# Reading a Helical Interface: A Minibinder Against Ribonuclease VapC

Target: Ribonuclease VapC, from Betaproteobacteria (the sequence may be one domain of it)

Target sequence: MAARSFIDTNVLVYAQASDAPTKQRAALAVLKRLYEGAEGVLSTQVLQEYCNVALKKLRLPAQQVRVQLDLYEQFEVIQVTPAIIRVGLDLHQTRSVSFYEALILASAQTAGCGVLFSEDLNTGEVIGGVRIVNPFADL

Starting binder, 68 residues: DDDDDDSDDDKKKKKKKRFKKLGSELFDIYVEETDIRHSNDLTDEDKKRIKELLKEADKLYKKMEKLK

Structure prediction before any mutation:
Amino acid sequence: MAARSFIDTNVLVYAQASDAPTKQRAALAVLKRLYEGAEGVLSTQVLQEYCNVALKKLRLPAQQVRVQLDLYEQFEVIQVTPAIIRVGLDLHQTRSVSFYEALILASAQTAGCGVLFSEDLNTGEVIGGVRIVNPFADL
Amino acid sequence: DDDDDDSDDDKKKKKKKRFKKLGSELFDIYVEETDIRHSNDLTDEDKKRIKELLKEADKLYKKMEKLK
């Protein structure tokens, strides 16, 4: 049984980071596998954070970002609801994670994901049934 | 002769499947482009190949845009 995996924003960003090809390769490998296996999950928070980075830091044209959104919407997209925000607040309070990282984790937990791919959290830690995997940790 | 998928639902399903296939091809292009740039030195041949890959990615973006 293939576990569904949640994709944090930094994975999407590194997939476009031509100045960091080793991390870019790792991000693309995760995304390609999850895309082809129909196992990837992300949230409206991830999409909006990606758009902000893609426009401001990566300087991508809006037309390209629109197609990238269409591509990423082939993954399962979780909307960040008030219920998820409250789970995130609980995680922020009890786990000493930043609020926006807690929201990512809350979205993954609420979606029933077994794995969260993220650079920003401790790899190997399990929180709320979600195992955190940093795909960049062994680079 | 006509397509065997004439219903609106079948056409939507075919377009979604084609979009997904083009997305997979786009990931393949980026993987190859990134593999080339992972090397320490880019030859003129490497730079030419990268330019070809980026043009192909642009074509895929346009095809995907039309399917939405």

The structures described here are computed models, and the outcomes are computed from them too, so read every effect on binding as a prediction and not as a measurement.

## The middle of helix 1 and the face of helix 2

What happens when F27, in the middle of the binder's helix 1, is swapped for aspartate (F27D)? The reference, for now the starting design, rests this phenylalanine against the target's L28, L31, K32, Y35 and L71.

Result: F27D badly underperforms the reference in silico, and the reference stays. The model no longer places the binder reliably, so there are no new contacts to read. A likely reason is that a small, charged side chain is a poor substitute for a ring among so many nonpolar neighbors, even with the target's K32 close by.

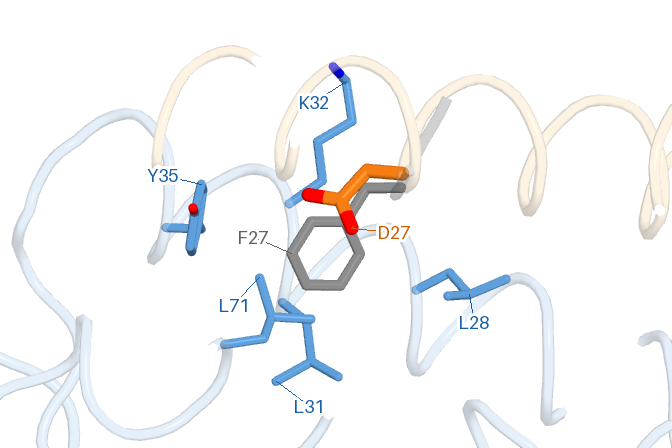
F27D laid onto the earlier design's pose, with the old side chain in gray, the new one in orange and target residues L28, L31, K32, Y35 and L71 in blue. These views use one predicted model apiece and draw its polar contacts as dashes; only those that persist from model to model count as bonds in the text.

Can a tyrosine stand in for M64 on the binder's helix 2 (M64Y)? In the reference, this methionine lies against the target's V67 and L71.

Result: the variant falls far behind the reference in silico and is dropped. Y64 now meets the target's D70 instead of V67 and L71. Nearby, the binder's F19 loses D70 and L71 while its backbone gains a hydrogen bond to Y35, and Y61 loses its hydrogen bond to Q68. Probably the bulkier, more polar tyrosine does not fit where the methionine lay.

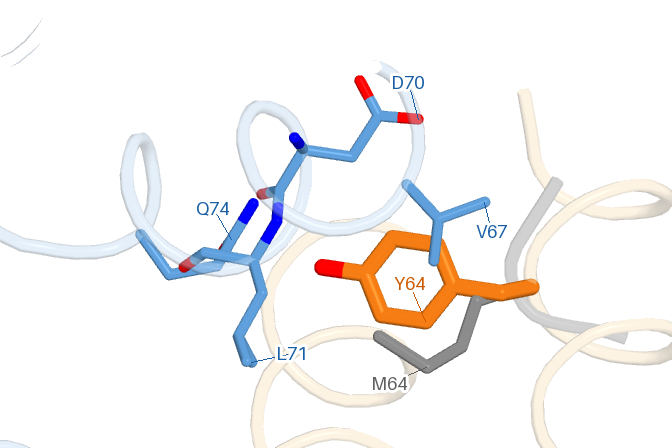
M64Y, shown with target residues V67, D70, L71 and Q74.

How does the design respond when S24, on helix 1, becomes isoleucine (S24I)? The serine touches the target's E36 and forms a hydrogen bond with it.

Result: S24I performs about as well as the reference in silico, so the reference is kept. I24 touches the target's Y35 and E36 but cannot form the side-chain hydrogen bond. Around it, the side chain of K20 bonds to the backbone of E36, while K20's own backbone bond to Y35 disappears and F27 lets go of L28. The gains and losses may simply offset each other.

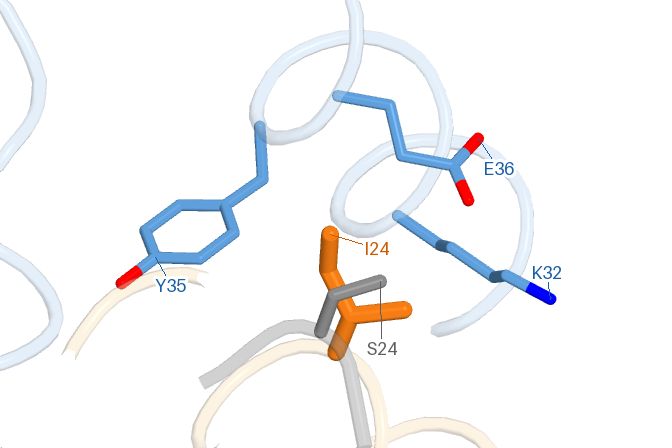
S24I, shown with target residues K32, Y35 and E36.

## The start of helix 1 and the binder's tail

Is methionine a fair exchange for F19, near the start of helix 1 (F19M)? The phenylalanine sits against the target's D70, L71 and Q74.

Result: the variant underperforms in silico, and the reference stands. M19 keeps only Q74 from that trio, though its backbone now bonds to Y35. Farther along, T34 loses a hydrogen bond to Q24, and Y61 loses its bond to Q68 and its contact with Q64. Methionine is nonpolar but has no ring, which may be why it covers this patch less well.

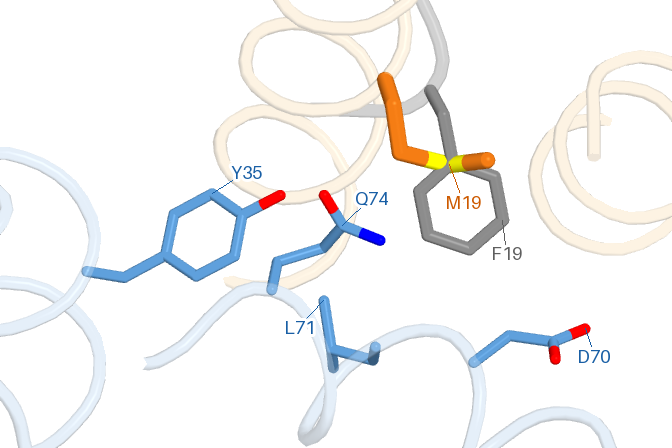
F19M, shown with target residues Y35, D70, L71 and Q74.

What does glutamine do in place of K20, the next residue along (K20Q)? The lysine lies along the target's Y35, and its backbone forms a hydrogen bond to the same residue.

Result: measured against the reference, K20Q underperforms in silico and is not carried forward. The backbone bond survives, but the side chain turns to the target's Q74, touching it and forming a hydrogen bond. The binder's H38 also loses its bond to T22. One plausible reading is that a polar contact with Q74 does not make up for the lost side-chain contact with Y35.

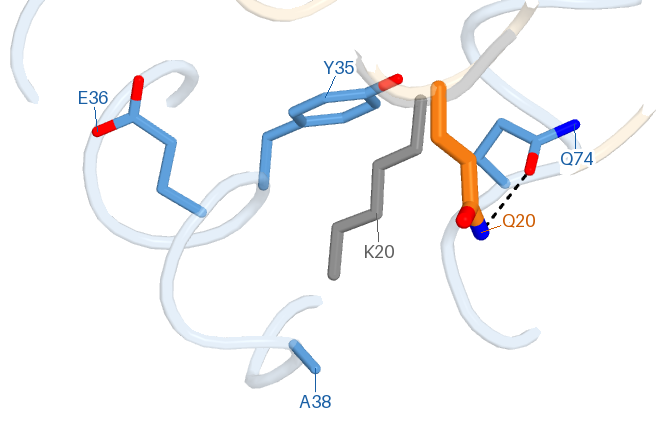
K20Q, shown with target residues Y35, E36, A38 and Q74.

And if K68, the binder's final residue, in a loop, becomes valine (K68V)? The lysine touches the target's D70, a residue of opposite charge.

Result: K68V outperforms the reference in silico and becomes the new reference. V68 still touches D70. Elsewhere, the binder's R37 now reaches the target's P21, while T34 gives up its hydrogen bond to Q24. These changes are small and mixed, and the contacts do not really explain the gain.

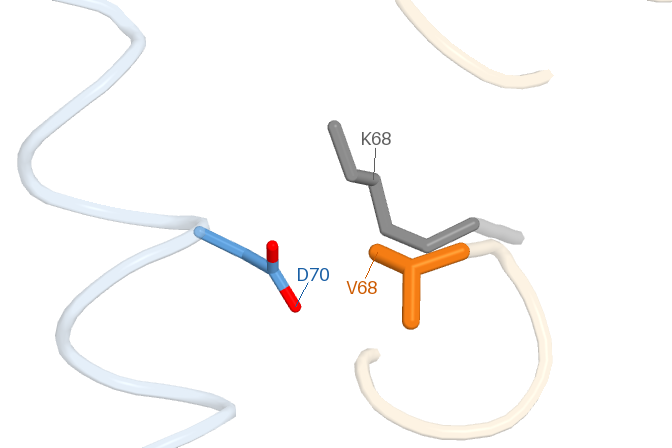
K68V, shown with target residue D70.

## Helix 2 and the neighboring start of helix 1

With V68 in place, does arginine work at M64 (M64R)? The methionine still lies against the target's V67 and L71, with the acidic D70 between them in sequence.

Result: the variant badly underperforms in silico, so the reference is unchanged. R64 does form a modelled salt bridge with D70 and a hydrogen bond to Y35. But its contacts with V67 and L71 are gone, F19 loses D70 and L71, and F27 loses L28. The new polar contacts probably cannot repay the nonpolar contact given up.

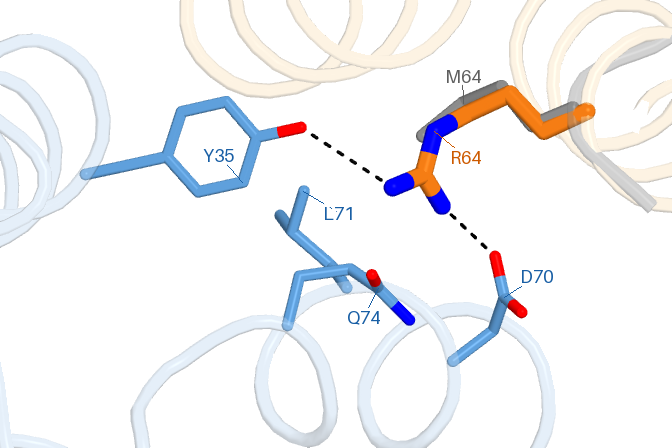
M64R, with the old binder laid onto the new pose and target residues Y35, D70, L71 and Q74 drawn.

What if F19 and S24 change together, to isoleucine and asparagine (F19I/S24N)? F19 covers the target's D70, L71 and Q74, and S24 holds a hydrogen bond to E36.

Result: the pair underperforms the reference in silico and is set aside. I19 keeps D70 and Q74 but not L71, and its backbone bonds to Y35. N24 touches Y35 and no longer bonds to E36. K20 loses its backbone bond to Y35, and R37 trades P21 for a hydrogen bond to the backbone of S18. Both swapped positions lose something, so the drop cannot be assigned to either one.

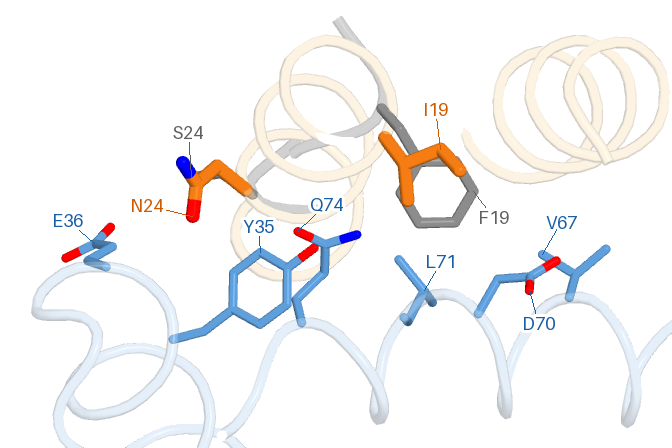
F19I/S24N, shown with target residues Y35, E36, V67, D70, L71 and Q74.

Can E65, on helix 2, give way to valine (E65V)? The glutamate forms a hydrogen bond with the target's Q63 and touches both Q63 and V67.

Result: in silico, E65V falls far short of the reference, which remains in place. V65 has no lasting contact with the target. Y61 also loses its contact with Q68 and its hydrogen bond there, and R37 loses P21. Valine's side chain cannot form a hydrogen bond, which likely explains the lost link to Q63.

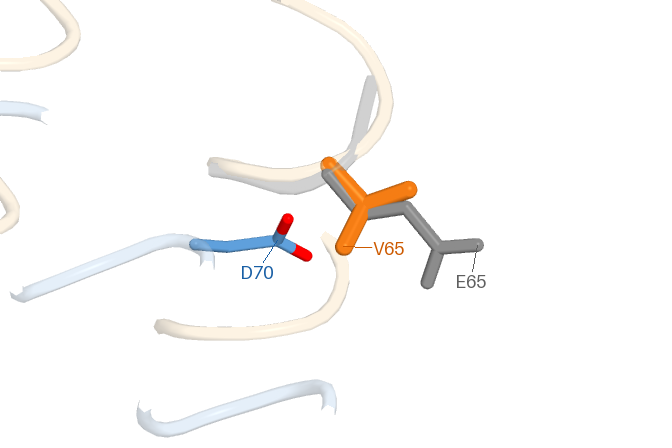
E65V, with the old binder laid onto the new pose and target residue D70 drawn.

How does a shorter acid at E65 fare alongside isoleucine at F19 (F19I/E65D)? F19 again covers D70, L71 and Q74 of the target, and E65 bonds to Q63 and touches V67.

Result: the reference holds, because this variant underperforms in silico. D65 keeps the hydrogen bond to Q63 and the contact with V67. I19 again keeps D70 and Q74, loses L71 and gains a backbone bond to Y35. M64 loses L71 as well, while R37 drops P21 and bonds to Q24 and the backbone of S18. The weaker cover over L71 may matter, but with two swaps made together the cause stays open.

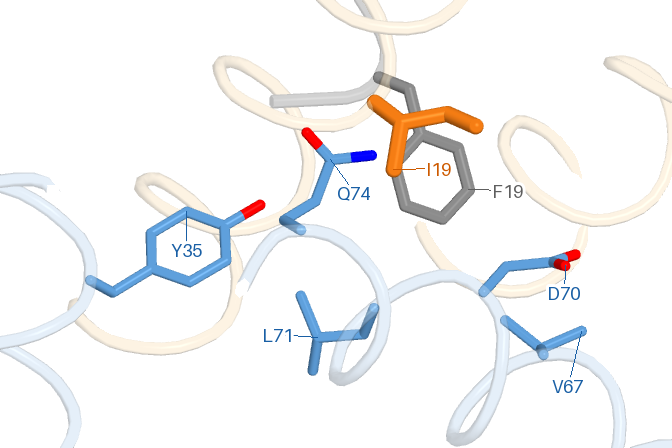
F19I from the F19I/E65D variant, shown with target residues Y35, V67, D70, L71 and Q74.

## The middle of helix 1 and the E36 edge

Would a larger aromatic ring suit position 27 (F27W)? The phenylalanine touches the target's L28, L31, K32, Y35 and L71.

Result: F27W underperforms the reference in silico, and F27 stays. The tryptophan keeps every one of those contacts and adds Y72, so the contact list does not explain the drop. The extra bulk may fit less comfortably, but that is only a guess from size.

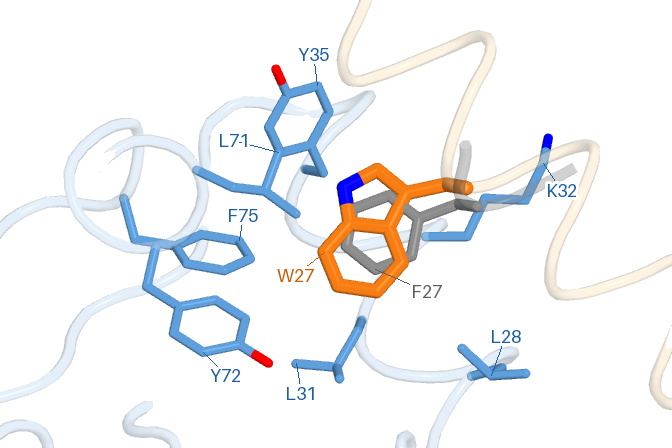
F27W, shown with target residues L28, L31, K32, Y35, L71, Y72 and F75.

What does a positive charge do at S24, facing the target's acidic E36 (S24R)? The serine forms a hydrogen bond with that glutamate.

Result: the variant and the reference come out about level in silico, so nothing is carried forward. R24 touches Y35 and E36, but no hydrogen bond or salt bridge to E36 appears. R37 leaves P21 and bonds to Q24 and the backbone of S18. Broader contact may make up for the lost bond, leaving little net change.

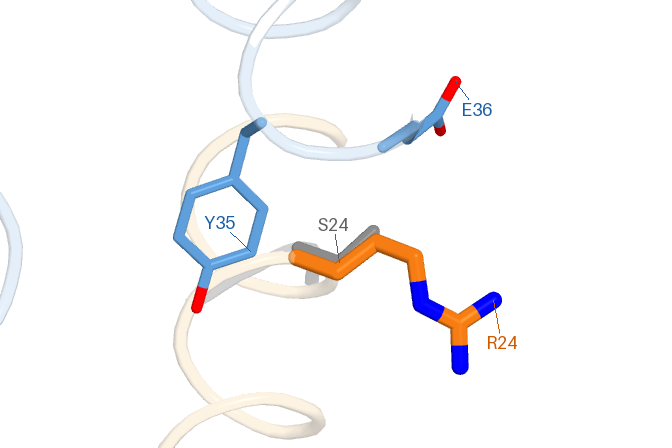
S24R, shown with target residues Y35 and E36.

Does lysine, long and positively charged, work in place of F27 (F27K)? The ring it replaces lies among the target's L28, L31, K32, Y35 and L71.

Result: a severe drop, with F27K far underperforming the reference in silico, and the reference remains. As with F27D, the binder has no dependable modelled position, so new contacts cannot be described. Since a negative and a positive side chain both fail here, the likelier problem is charge of either sign in a largely nonpolar setting.

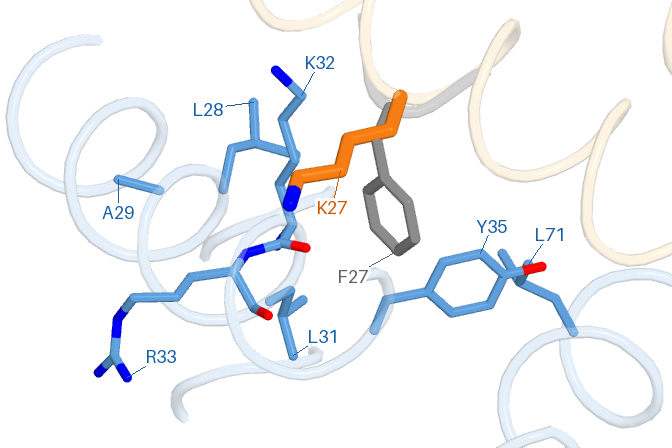
F27K laid onto the earlier design's pose, with target residues L28, A29, L31, K32, R33, Y35 and L71 drawn.

## Two sides of the target's L71

Can tryptophan take over from F19 at the start of helix 1 (F19W)? The phenylalanine covers the target's D70, L71 and Q74.

Result: F19W badly underperforms in silico, leaving the reference as it was. W19 keeps all three contacts, and its backbone gains a hydrogen bond to Y35. Elsewhere, R37 loses P21 and H38 loses its contact with T22. The local contacts do not explain so large a drop, though the larger ring may shift the helix slightly.

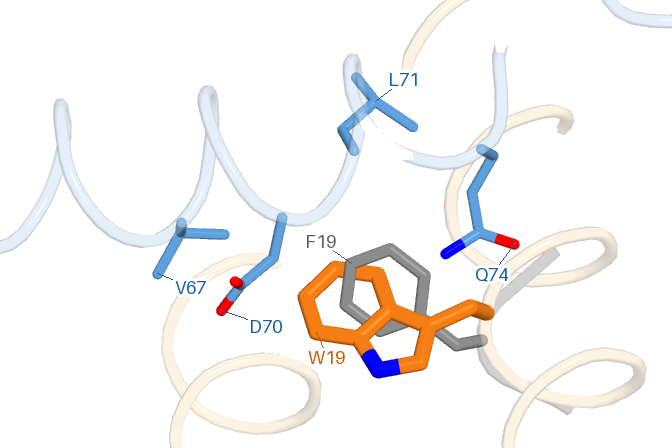
F19W, shown with target residues V67, D70, L71 and Q74.

What follows when the charge at E65 is reversed (E65K)? The glutamate bonds to the target's Q63 and touches Q63 and V67.

Result: the lysine variant underperforms the reference in silico and goes no further. K65 has only a marginal contact with Q63 and none with V67. Y61 loses its contact with Q64 and its hydrogen bond to Q68, and R37 loses P21. Losing the bond to Q63 is a likely part of the cause, as it is also lost in E65V.

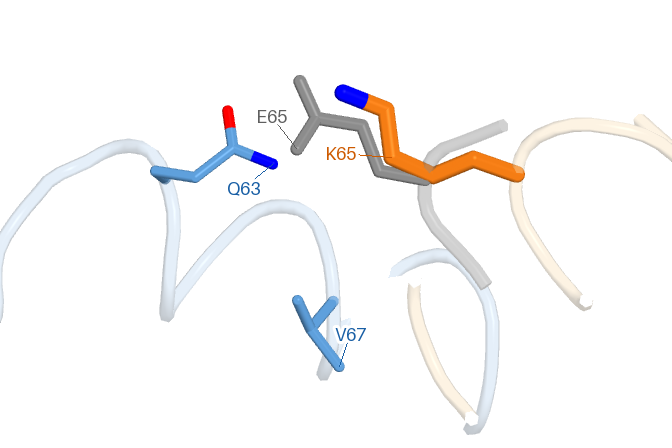
E65K, shown with target residues Q63 and V67.

How do a small polar residue at F19 and a ring at G23 behave together (F19T/G23H)? F19 covers D70, L71 and Q74 of the target, while G23 has only a light touch on Y35 and L71.

Result: this double variant lands far below the reference in silico, and the reference is retained. The model gives no trustworthy placement, so neither new residue has contacts to report. Threonine is smaller and more polar than phenylalanine, and histidine is far bulkier than glycine. Either could be the cause, and nothing here separates them.

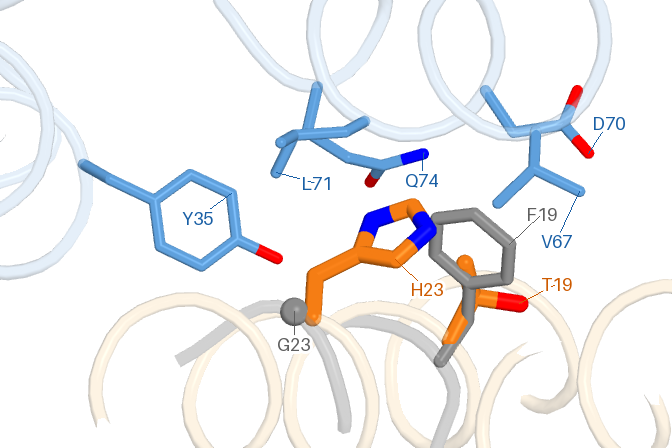
F19T/G23H, shown with target residues Y35, V67, D70, L71 and Q74.

## Along helix 1 to its far end

Does one more carbon matter at V31, in the second half of helix 1 (V31L)? The valine only grazes the target's L28 and K32.

Result: V31L outperforms the reference in silico and replaces it. L31 now makes firm contact with L28, and S24 adds contact with E36. D28 also moves away from E36, which carries the same charge. The larger nonpolar side chain probably fills space near L28 that valine leaves open.

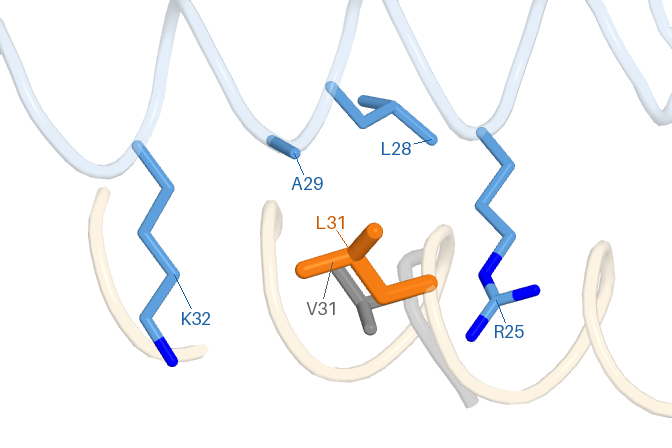
V31L, shown with target residues R25, L28, A29 and K32.

Is the charge on R37 needed (R37M)? In the current reference, this arginine rests against the target's P21.

Result: there is little to choose between them, as R37M matches the reference in silico and the arginine stays. M37 also rests against P21. The contact with proline probably depends little on charge, so a nonpolar side chain can supply it equally well.

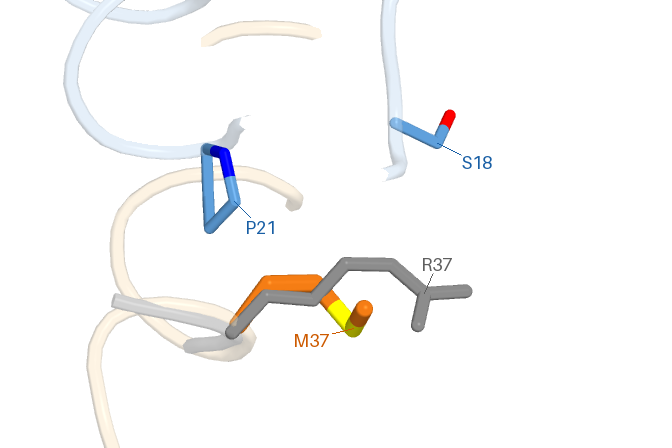
R37M, shown with target residues S18 and P21.

What happens when K20 becomes phenylalanine and H38 becomes methionine in one variant (K20F/H38M)? K20 lies along the target's Y35 and bonds to it through its backbone, while H38 touches T22 and forms a hydrogen bond with it.

Result: the double variant outperforms the reference in silico and takes its place. F20 keeps the backbone bond and the contact with Y35, and adds E36. M38 gives up the hydrogen bond to T22 but touches P21, T22 and R25. Both swaps widen contact with less polar side chains, which may help, but the gain belongs to the pair.

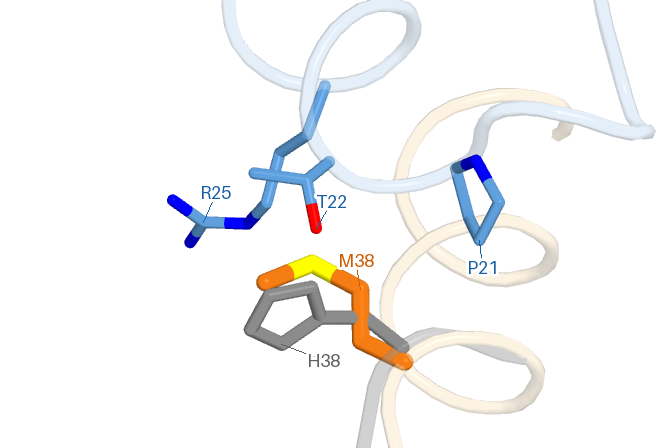
H38M from the K20F/H38M variant, shown with target residues P21, T22 and R25.

The overall best design is therefore this last reference, which carries K20F, V31L, H38M and K68V. It outperforms the starting design by a wide margin in silico.

Final binder sequence: DDDDDDSDDDKKKKKKKRFFKLGSELFDIYLEETDIRMSNDLTDEDKKRIKELLKEADKLYKKMEKLV

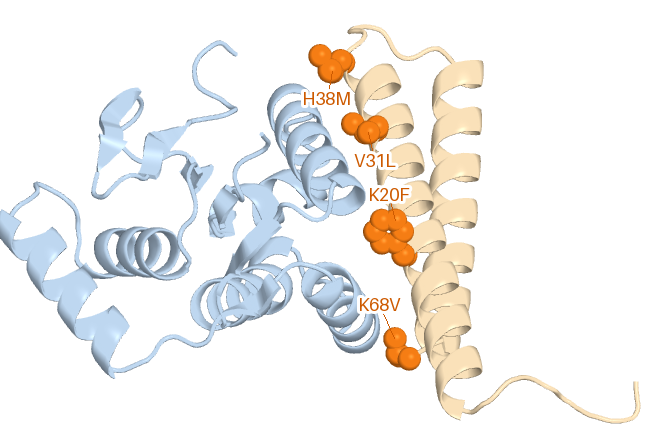
The whole final complex, with the target in pale blue, the binder in pale orange and the side chains that differ from the start as orange spheres.

## What this target wants from a binder

The predictions favor a nonpolar, aromatic center. At position 27, phenylalanine sits among the target's L28, L31, K32, Y35 and L71. Either charge there is heavily penalized, and tryptophan also does worse. Position 19 favors phenylalanine over D70, L71 and Q74: methionine and tryptophan alone both do worse, and isoleucine and threonine appear only in losing pairs. More bulk is not automatically better at either position.

On helix 2, position 64 favors methionine against V67 and L71. Tyrosine and arginine both do much worse, even though the arginine gains a modelled salt bridge. Position 65 favors glutamate, which bonds to Q63. Valine and lysine lose that bond and do worse, while aspartate keeps it but was tried only alongside F19I.

Along helix 1, position 31 favors leucine over valine, beside L28. Position 20 does worse with glutamine, and phenylalanine there and methionine at 38 are favored as a pair, with their separate shares unknown. Positions 24 and 37 look tolerant: serine, isoleucine and arginine come out level at the first, arginine and methionine at the second. At the tail, valine is favored over lysine beside D70, for reasons the contacts leave unclear.

So the predictions favor keeping the nonpolar contacts around L28, L71 and Y35 well covered, and holding the polar link to Q63. They advise against placing charge in the center, or giving up nonpolar contact for a new salt bridge.